Engineer: The target is guanylate kinase from Lachnospiraceae: MGNIYCIMGKSASGKDTIYKRLLDLQPVSLRSIVTYTTRPIRSEEQDGVEYKFVTFDVLKKMRKQGVVIEERCYHTVHGDWYYFTADDGQIKDDETYLLVQTPEGYKALRDYFGRSRVRPLYIEVEDGLRLARAVERERLEAIPRYAELCRRYIADEADFAEPVLLSLGIEKRYQNADFDKCIAELSEDLKEFLKASRQNEAAGKGEPGKLIYPPKNK

The starting minibinder is: GEQEALEAQIAKLEDLGARHPVRRLMAAFIVEAARAGFINARQAREIVETTEIELRRYYDRMFPQ

Structure prediction before any mutation:
Amino acid sequence: MGNIYCIMGKSASGKDTIYKRLLDLQPVSLRSIVTYTTRPIRSEEQDGVEYKFVTFDVLKKMRKQGVVIEERCYHTVHGDWYYFTADDGQIKDDETYLLVQTPEGYKALRDYFGRSRVRPLYIEVEDGLRLARAVERERLEAIPRYAELCRRYIADEADFAEPVLLSLGIEKRYQNADFDKCIAELSEDLKEFLKASRQNEAAGKGEPGKLIYPPKNK
Amino acid sequence: GEQEALEAQIAKLEDLGARHPVRRLMAAFIVEAARAGFINARQAREIVETTEIELRRYYDRMFPQ
Repeated sequence: MGNIYCIMGKSASGKDTIYKRLLDLQPVSLRSIVTYTTRPIRSEEQDGVEYKFVTFDVLKKMRKQGVVIEERCYHTVHGDWYYFTADDGQIKDDETYLLVQTPEGYKALRDYFGRSRVRPLYIEVEDGLRLARAVERERLEAIPRYAELCRRYIADEADFAEPVLLSLGIEKRYQNADFDKCIAELSEDLKEFLKASRQNEAAGKGEPGKLIYPPKNK
Repeated sequence: GEQEALEAQIAKLEDLGARHPVRRLMAAFIVEAARAGFINARQAREIVETTEIELRRYYDRMFPQ
């Protein structure tokens, strides 16, 4: 059933660190998804690794094909740069995928693939602790950008407002005050989700119609 | 002087924090960083200006016409 897991959280929630740790830890078999951009490739990047680097004309063609699941545009001094996720054959039914997403990106993926396939993993940190982490990280930068930190903090309050989370059906929240505990809880839940998915697939596949008696106990 | 300019921006941040719960914790942390010497008057002014713009955007999104 669920095979695409979207990690979400406000900035400085630790969601990116959790993403990387879960991919390293492999509590279940997890794959990443390579997304697309129209921005120029950088000298340290490789096509198909960080992104699939495409032209805007390719994006337009993919839009017409109906395979662009979600996109966003940055209006830069160099022109408009698009970042997008596409249904390009990367996502297999028998594999499990993990990615970091915005609430809007999660909704788009869920609408595209179905609620049974796309599941949220919402990372939460108490606001005071999250802010303390953000300020400390910024203070240590060579050129601290406190105004941008403040802009992102306020934007997060709208992007992740309680009505938004409610509308997306996000009920369980993974508390990341204690990183190891958060990882352990996520790992256990992922194992449980995969086990339930395999049981549902086996029941639908292995039994001639849903019989009126329960399956044999194991 | 420069210290007086910094304290004027701190006062603005404290007022914004008191009047806008979305900003209260952030204002307190930024004020603390400014008083500890990690934020100068120019940076504090940038924070105040950015905060006012983003608060307008926030309320426009959360409470549309």

Analyst: All structures and outcomes here are computed predictions, with no binding measurements behind them.

Engineer: The first binder mutant has L to F at position 25 and F to L at position 38. L25 touches target D127 and L131, and F38 touches target R139. Stronger binder, weaker binder, or no change?

Analyst: A far weaker binder, as predicted, so the parent sequence stays. No reliable bound arrangement emerges, leaving no contacts to show which mutation is responsible.

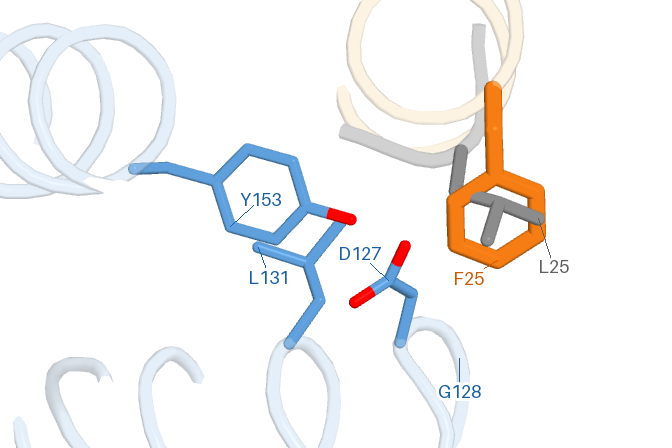
L to F at position 25 beside target D127, G128, L131 and Y153, with the old side chain gray, the new one orange and target residues blue. Each close-up shows one of several predicted models, with close polar atoms joined by dashes; the discussion ignores those that don't recur across predictions.

Engineer: Does L to R at position 25, with I to M at position 39, strengthen binding? I39 is a loop residue resting on target Y146.

Analyst: No, predicted binding roughly matches the parent sequence, which stays. M39 still meets Y146, while R25 keeps D127 but loses L131, suggesting that position 25 does not strictly need a hydrophobic side chain.

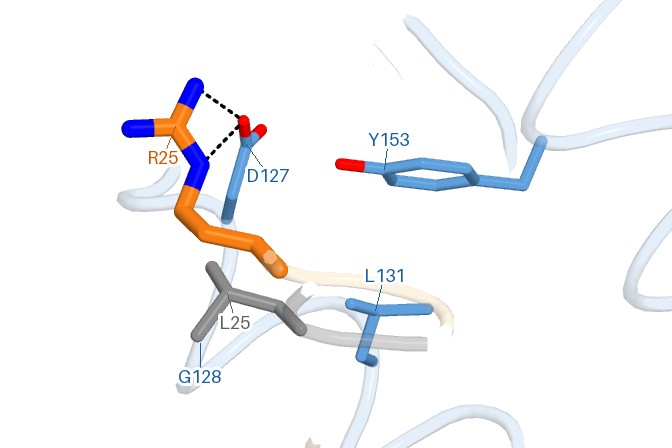
L to R at position 25, near target D127 and L131.

Engineer: Is F to E at position 38, with E to K at position 46, an upgrade or a downgrade? F38 leans on target R139, and E46 on target A147.

Analyst: A predicted downgrade, so neither is kept. K46 still touches A147, E38 forms a salt bridge with R139, and binder E54 gains one with target R151. These favorable-looking contacts don't explain the decline.

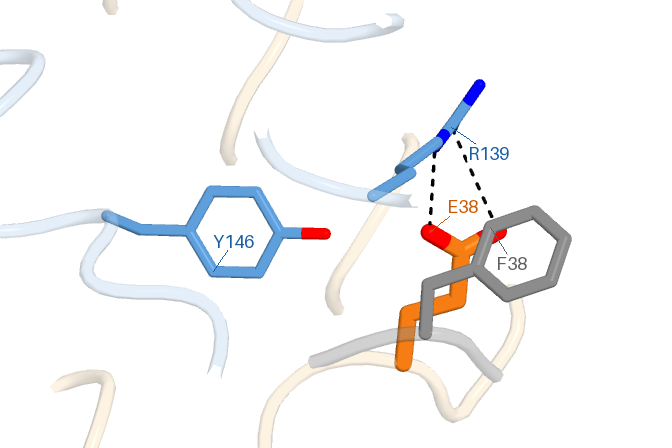
F to E at position 38, with target R139 and Y146.

Engineer: Take E to D at position 32 and Y to N at position 58. E32 has no steady target contact, while Y58, in helix 3, lies against target E157 and A158. Stronger, weaker, or unchanged?

Analyst: Stronger in the prediction, and this becomes the parent sequence. D32 stays off the interface. N58 touches target I154 and A158 and hydrogen-bonds to the I154 backbone. Binder V22 gains a backbone hydrogen bond to target Y153, and binder E54 adds a salt bridge to target R151 and contact with A155, though binder M62 loses target A161. The small amide may let the helices fit together better, but its effect isn't separated from that of D32.

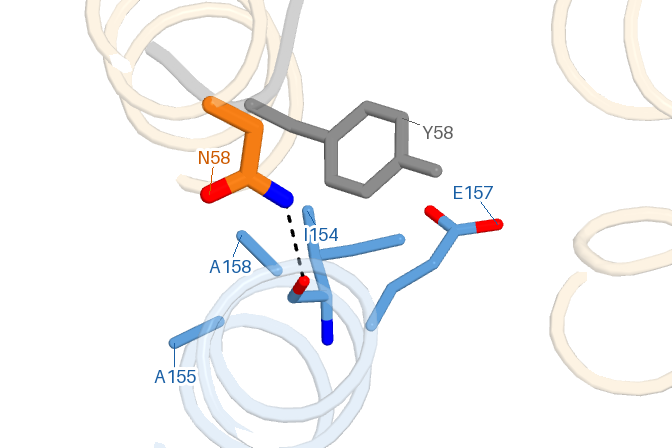
Y to N at position 58, among target I154, A155, E157 and A158.

Engineer: Does V to D at position 22, with I to L at position 39, improve binding? Besides its bond to Y153, loop residue V22 touches target E157, while I39 meets target Y146.

Analyst: No, predicted binding weakens sharply, and both are dropped. The binder can't be placed with confidence. Aspartate may repel E157, although leucine's different branching could also matter.

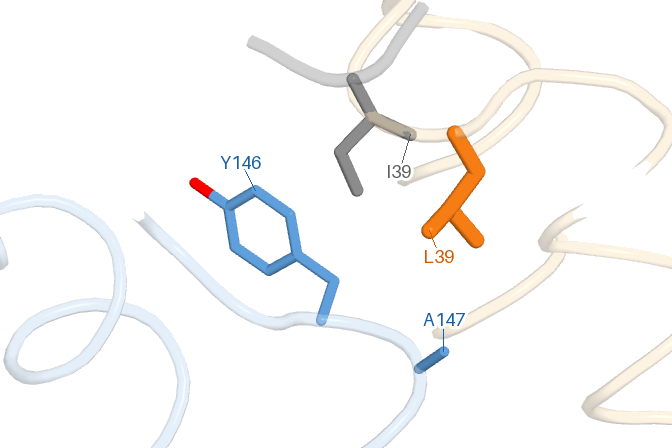
I to L at position 39, beside target Y146 and A147.

Engineer: Next is M to K at position 26 with E to I at position 54. M26, in helix 2, nestles among target L131, C150, Y153 and I154. E54, in helix 3, pairs with target R151 and touches I154 and A155. Upgrade or downgrade?

Analyst: A large predicted downgrade with no dependable binding geometry, so the parent sequence stands. Burying a charge in a hydrophobic patch and removing a salt bridge are both plausible causes.

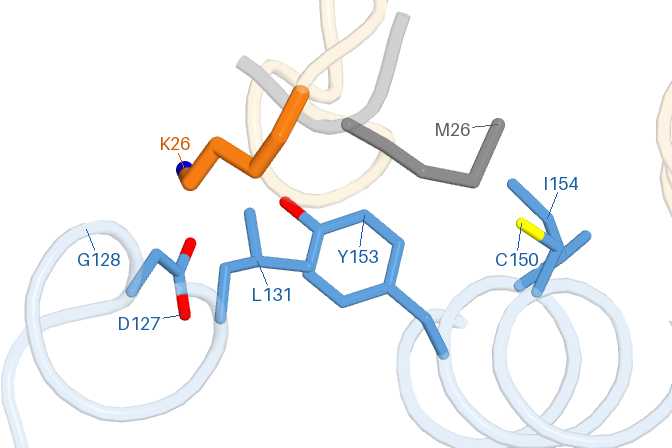
M to K at position 26, overlaid on the parent's pose near target L131, C150, Y153 and I154.

Engineer: How would you sort R to N at position 23 with E to D at position 54: stronger, weaker, or no change? R23 currently forms a salt bridge with target E157, as E54 does with R151.

Analyst: Much weaker by prediction, and neither is kept. The complex is too uncertain to read. Asparagine has no charge and aspartate has less reach than glutamate, so both bridges may be lost.

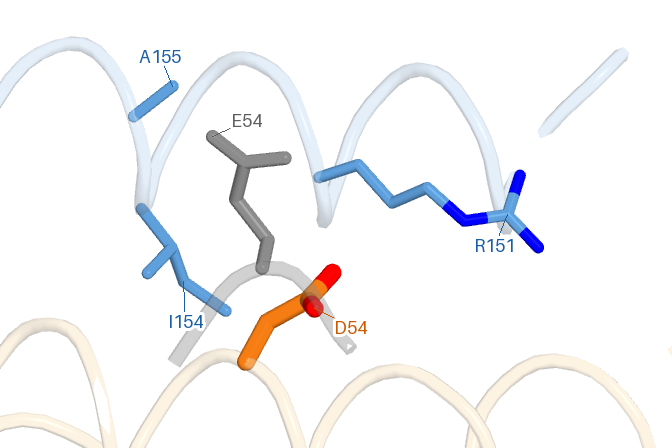
E to D at position 54, with target R151, I154 and A155.

Engineer: Does A to M at position 44, with R to K at position 57, bring stronger binding? Both are in helix 3. A44 has no lasting target contact, and R57 sits near the like charge of target R151.

Analyst: Yes, stronger binding is predicted, and both enter the parent sequence. Neither new residue steadily touches the target, while binder F29 trades target V135 for G128. Less repulsion from R151 is a reasonable guess, though M44 may contribute.

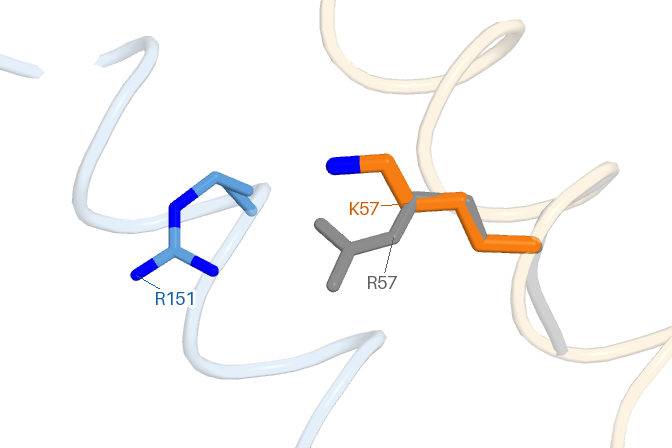
R to K at position 57, with target R151.

Engineer: Is E to V at position 46, with E to Y at position 54, an upgrade or a downgrade? E46 touches target A147, and E54 still meets target R151, I154 and A155.

Analyst: A steep downgrade in predicted binding, so both are discarded. No trustworthy placement results. Tyrosine lacks the charge to pair with R151 and may crowd the site, but valine's share is unknown.

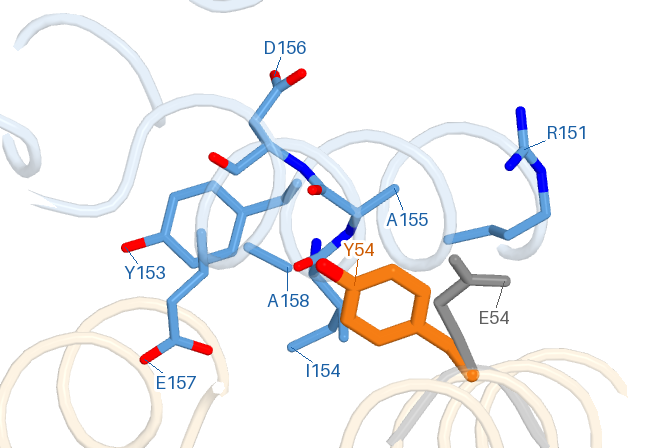
E to Y at position 54, overlaid on the parent's pose near target R151, I154 and A155.

Engineer: Now pair T to I at position 50 with E to D at position 54. T50 rests on target A147 and R151, beside the E54 salt bridge. Stronger, weaker, or the same?

Analyst: Weaker, as modelled, and the parent sequence stays. I50 keeps threonine's contacts, but D54 touches only target I154, probably being too short to reach R151. Binder V22 shifts from target Y153 to E157, losing its hydrogen bond, and binder H20 loses its own to E157.

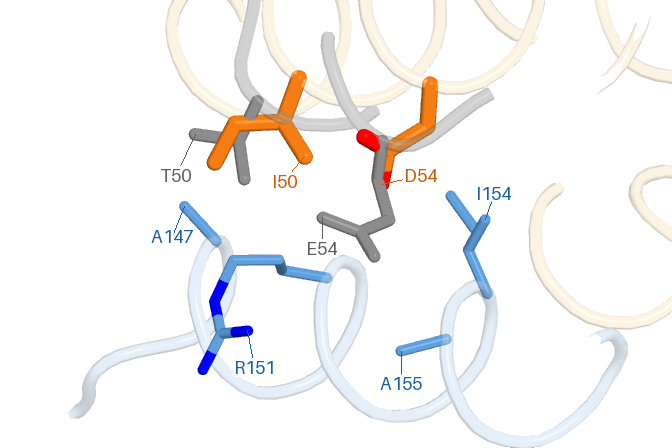
E to D at position 54 and T to I at position 50, with target A147, R151, I154 and A155.

Engineer: Does F to L at position 29, with E to L at position 54, beat the parent sequence? F29 covers target G128, L131 and A132, and E54 pairs with R151.

Analyst: No, computed binding falls heavily, with no convincing bound structure, and neither is retained. Leucine may cover less surface at 29, and it cannot form a salt bridge at 54.

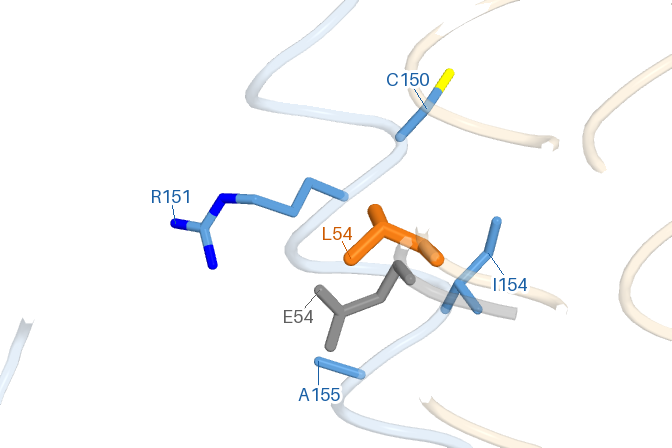
E to L at position 54, near target C150, R151, I154 and A155.

Engineer: Consider two loop mutations, R to V at position 23 and F to D at position 38. R23 bridges to target E157, and F38 lies against target R139. Upgrade or downgrade?

Analyst: A predicted upgrade, giving a new parent sequence. V23 settles on target I154, and D38 touches R139 without a salt bridge. Binder V22 and M62 gain contact with E157, while V22 leaves Y153 and binder H20 loses its hydrogen bond to E157. Valine may suit the hydrophobic I154, and aspartate the positive R139, but neither can be credited alone.

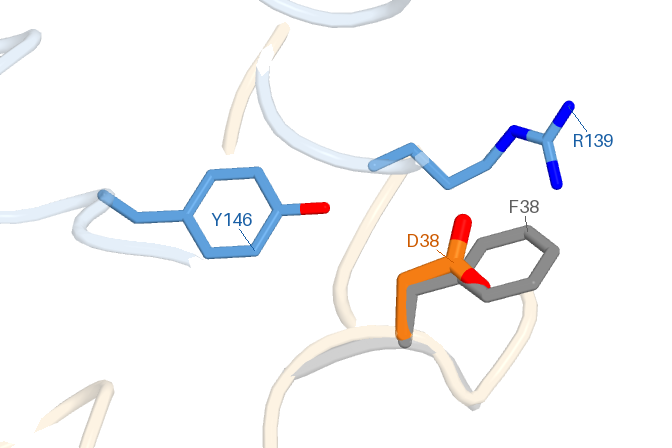
F to D at position 38, beside target R139 and Y146.

Engineer: Sort Q to R at position 3, in helix 1, with E to Q at position 52, in helix 3. Neither old residue holds a target contact. Stronger, weaker, or no change?

Analyst: Essentially no predicted change, so the parent sequence remains. The new residues also stay clear of the target, which probably explains it.

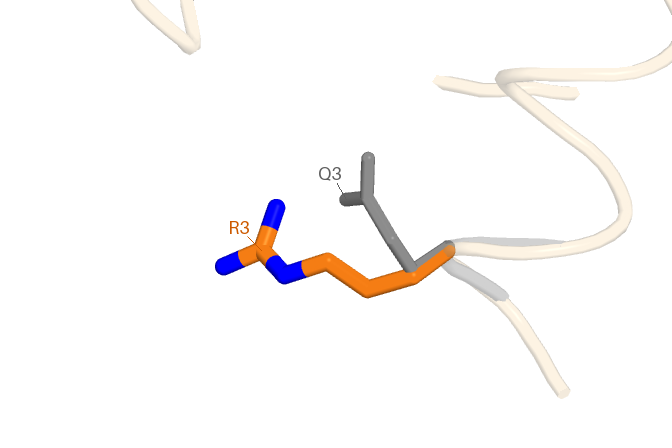
Q to R at position 3, with no target residue close enough to draw.

Engineer: Does D to M at position 38, with Q to N at position 43, strengthen binding? D38 meets target R139, and Q43 just grazes target P144 and Y146.

Analyst: No, expected binding is about level, and neither is adopted. M38 still touches R139, while N43 has no steady partner. Position 38 apparently doesn't require a negative charge.

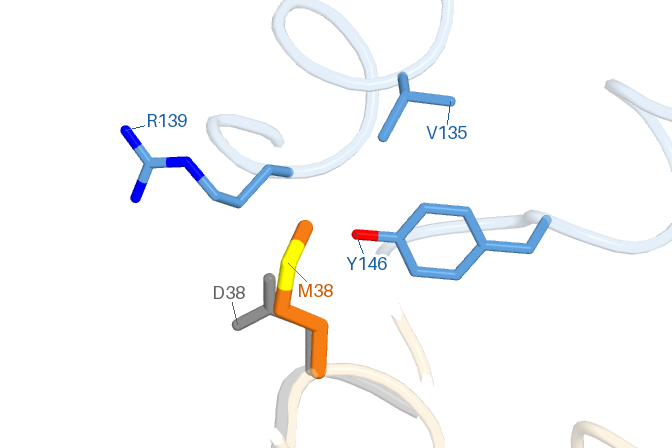
D to M at position 38, with target V135, R139 and Y146.

Engineer: Is M to E at position 26, with P to M at position 64, an upgrade or a downgrade? M26 sits among target L131, C150, Y153 and I154, and P64, in the binder's tail, touches target P163.

Analyst: A severe predicted downgrade, with no reliable fit, so both are dropped. As with lysine, a charge at 26 probably suits that hydrophobic patch poorly, though losing the proline may also count.

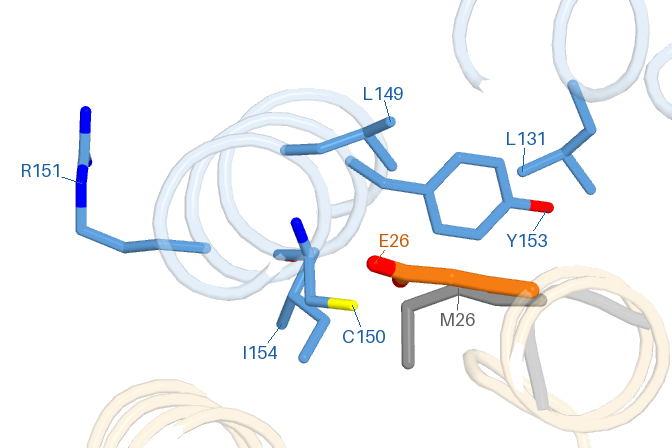
M to E at position 26, overlaid on the parent's pose near target L131, C150, Y153 and I154.

Engineer: Which design ranks highest overall?

Analyst: The one carrying V23, D32, D38, M44, K57 and N58. It has a confidently modelled interface and is predicted to bind far better than the start: GEQEALEAQIAKLEDLGARHPVVRLMAAFIVDAARAGDINARQMREIVETTEIELRKNYDRMFPQ

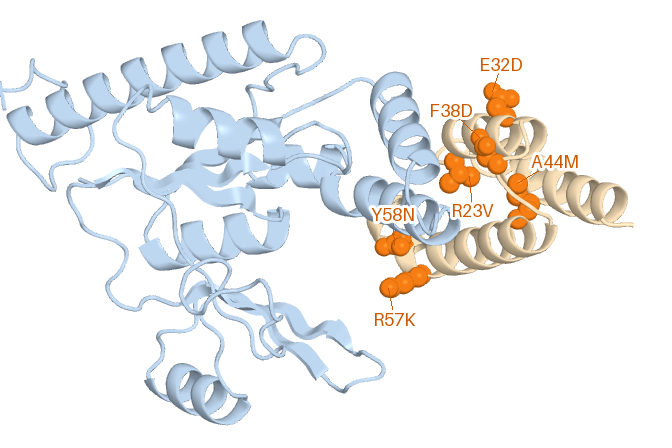
The whole final complex, with the target pale blue, the binder pale orange and side chains that differ from the start as orange spheres.

Engineer: What does this target want from a binder?

Analyst: The predictions favor a hydrophobic center against the target's helices. Binder M26 meets target L131, C150, Y153 and I154, flanked by binder V23, L25, F29 and I30, while binder I39 and I47 cover target Y146. Along helix 3, they favor glutamate at 54 against target R151 and I154, although the best design shows no clear salt bridge there. Binder R61 does form one with target D159. Asparagine at 58 and lysine at 57 accompany predicted gains, while position 38 accepts aspartate or methionine, and position 25 tolerates arginine.

The predictions argue against a charge at 26 or replacing E54, since every such mutant ranks lower, and more tentatively against aspartate at 22 or phenylalanine at 25. Because the mutations all come in pairs, these single-position preferences remain inferences.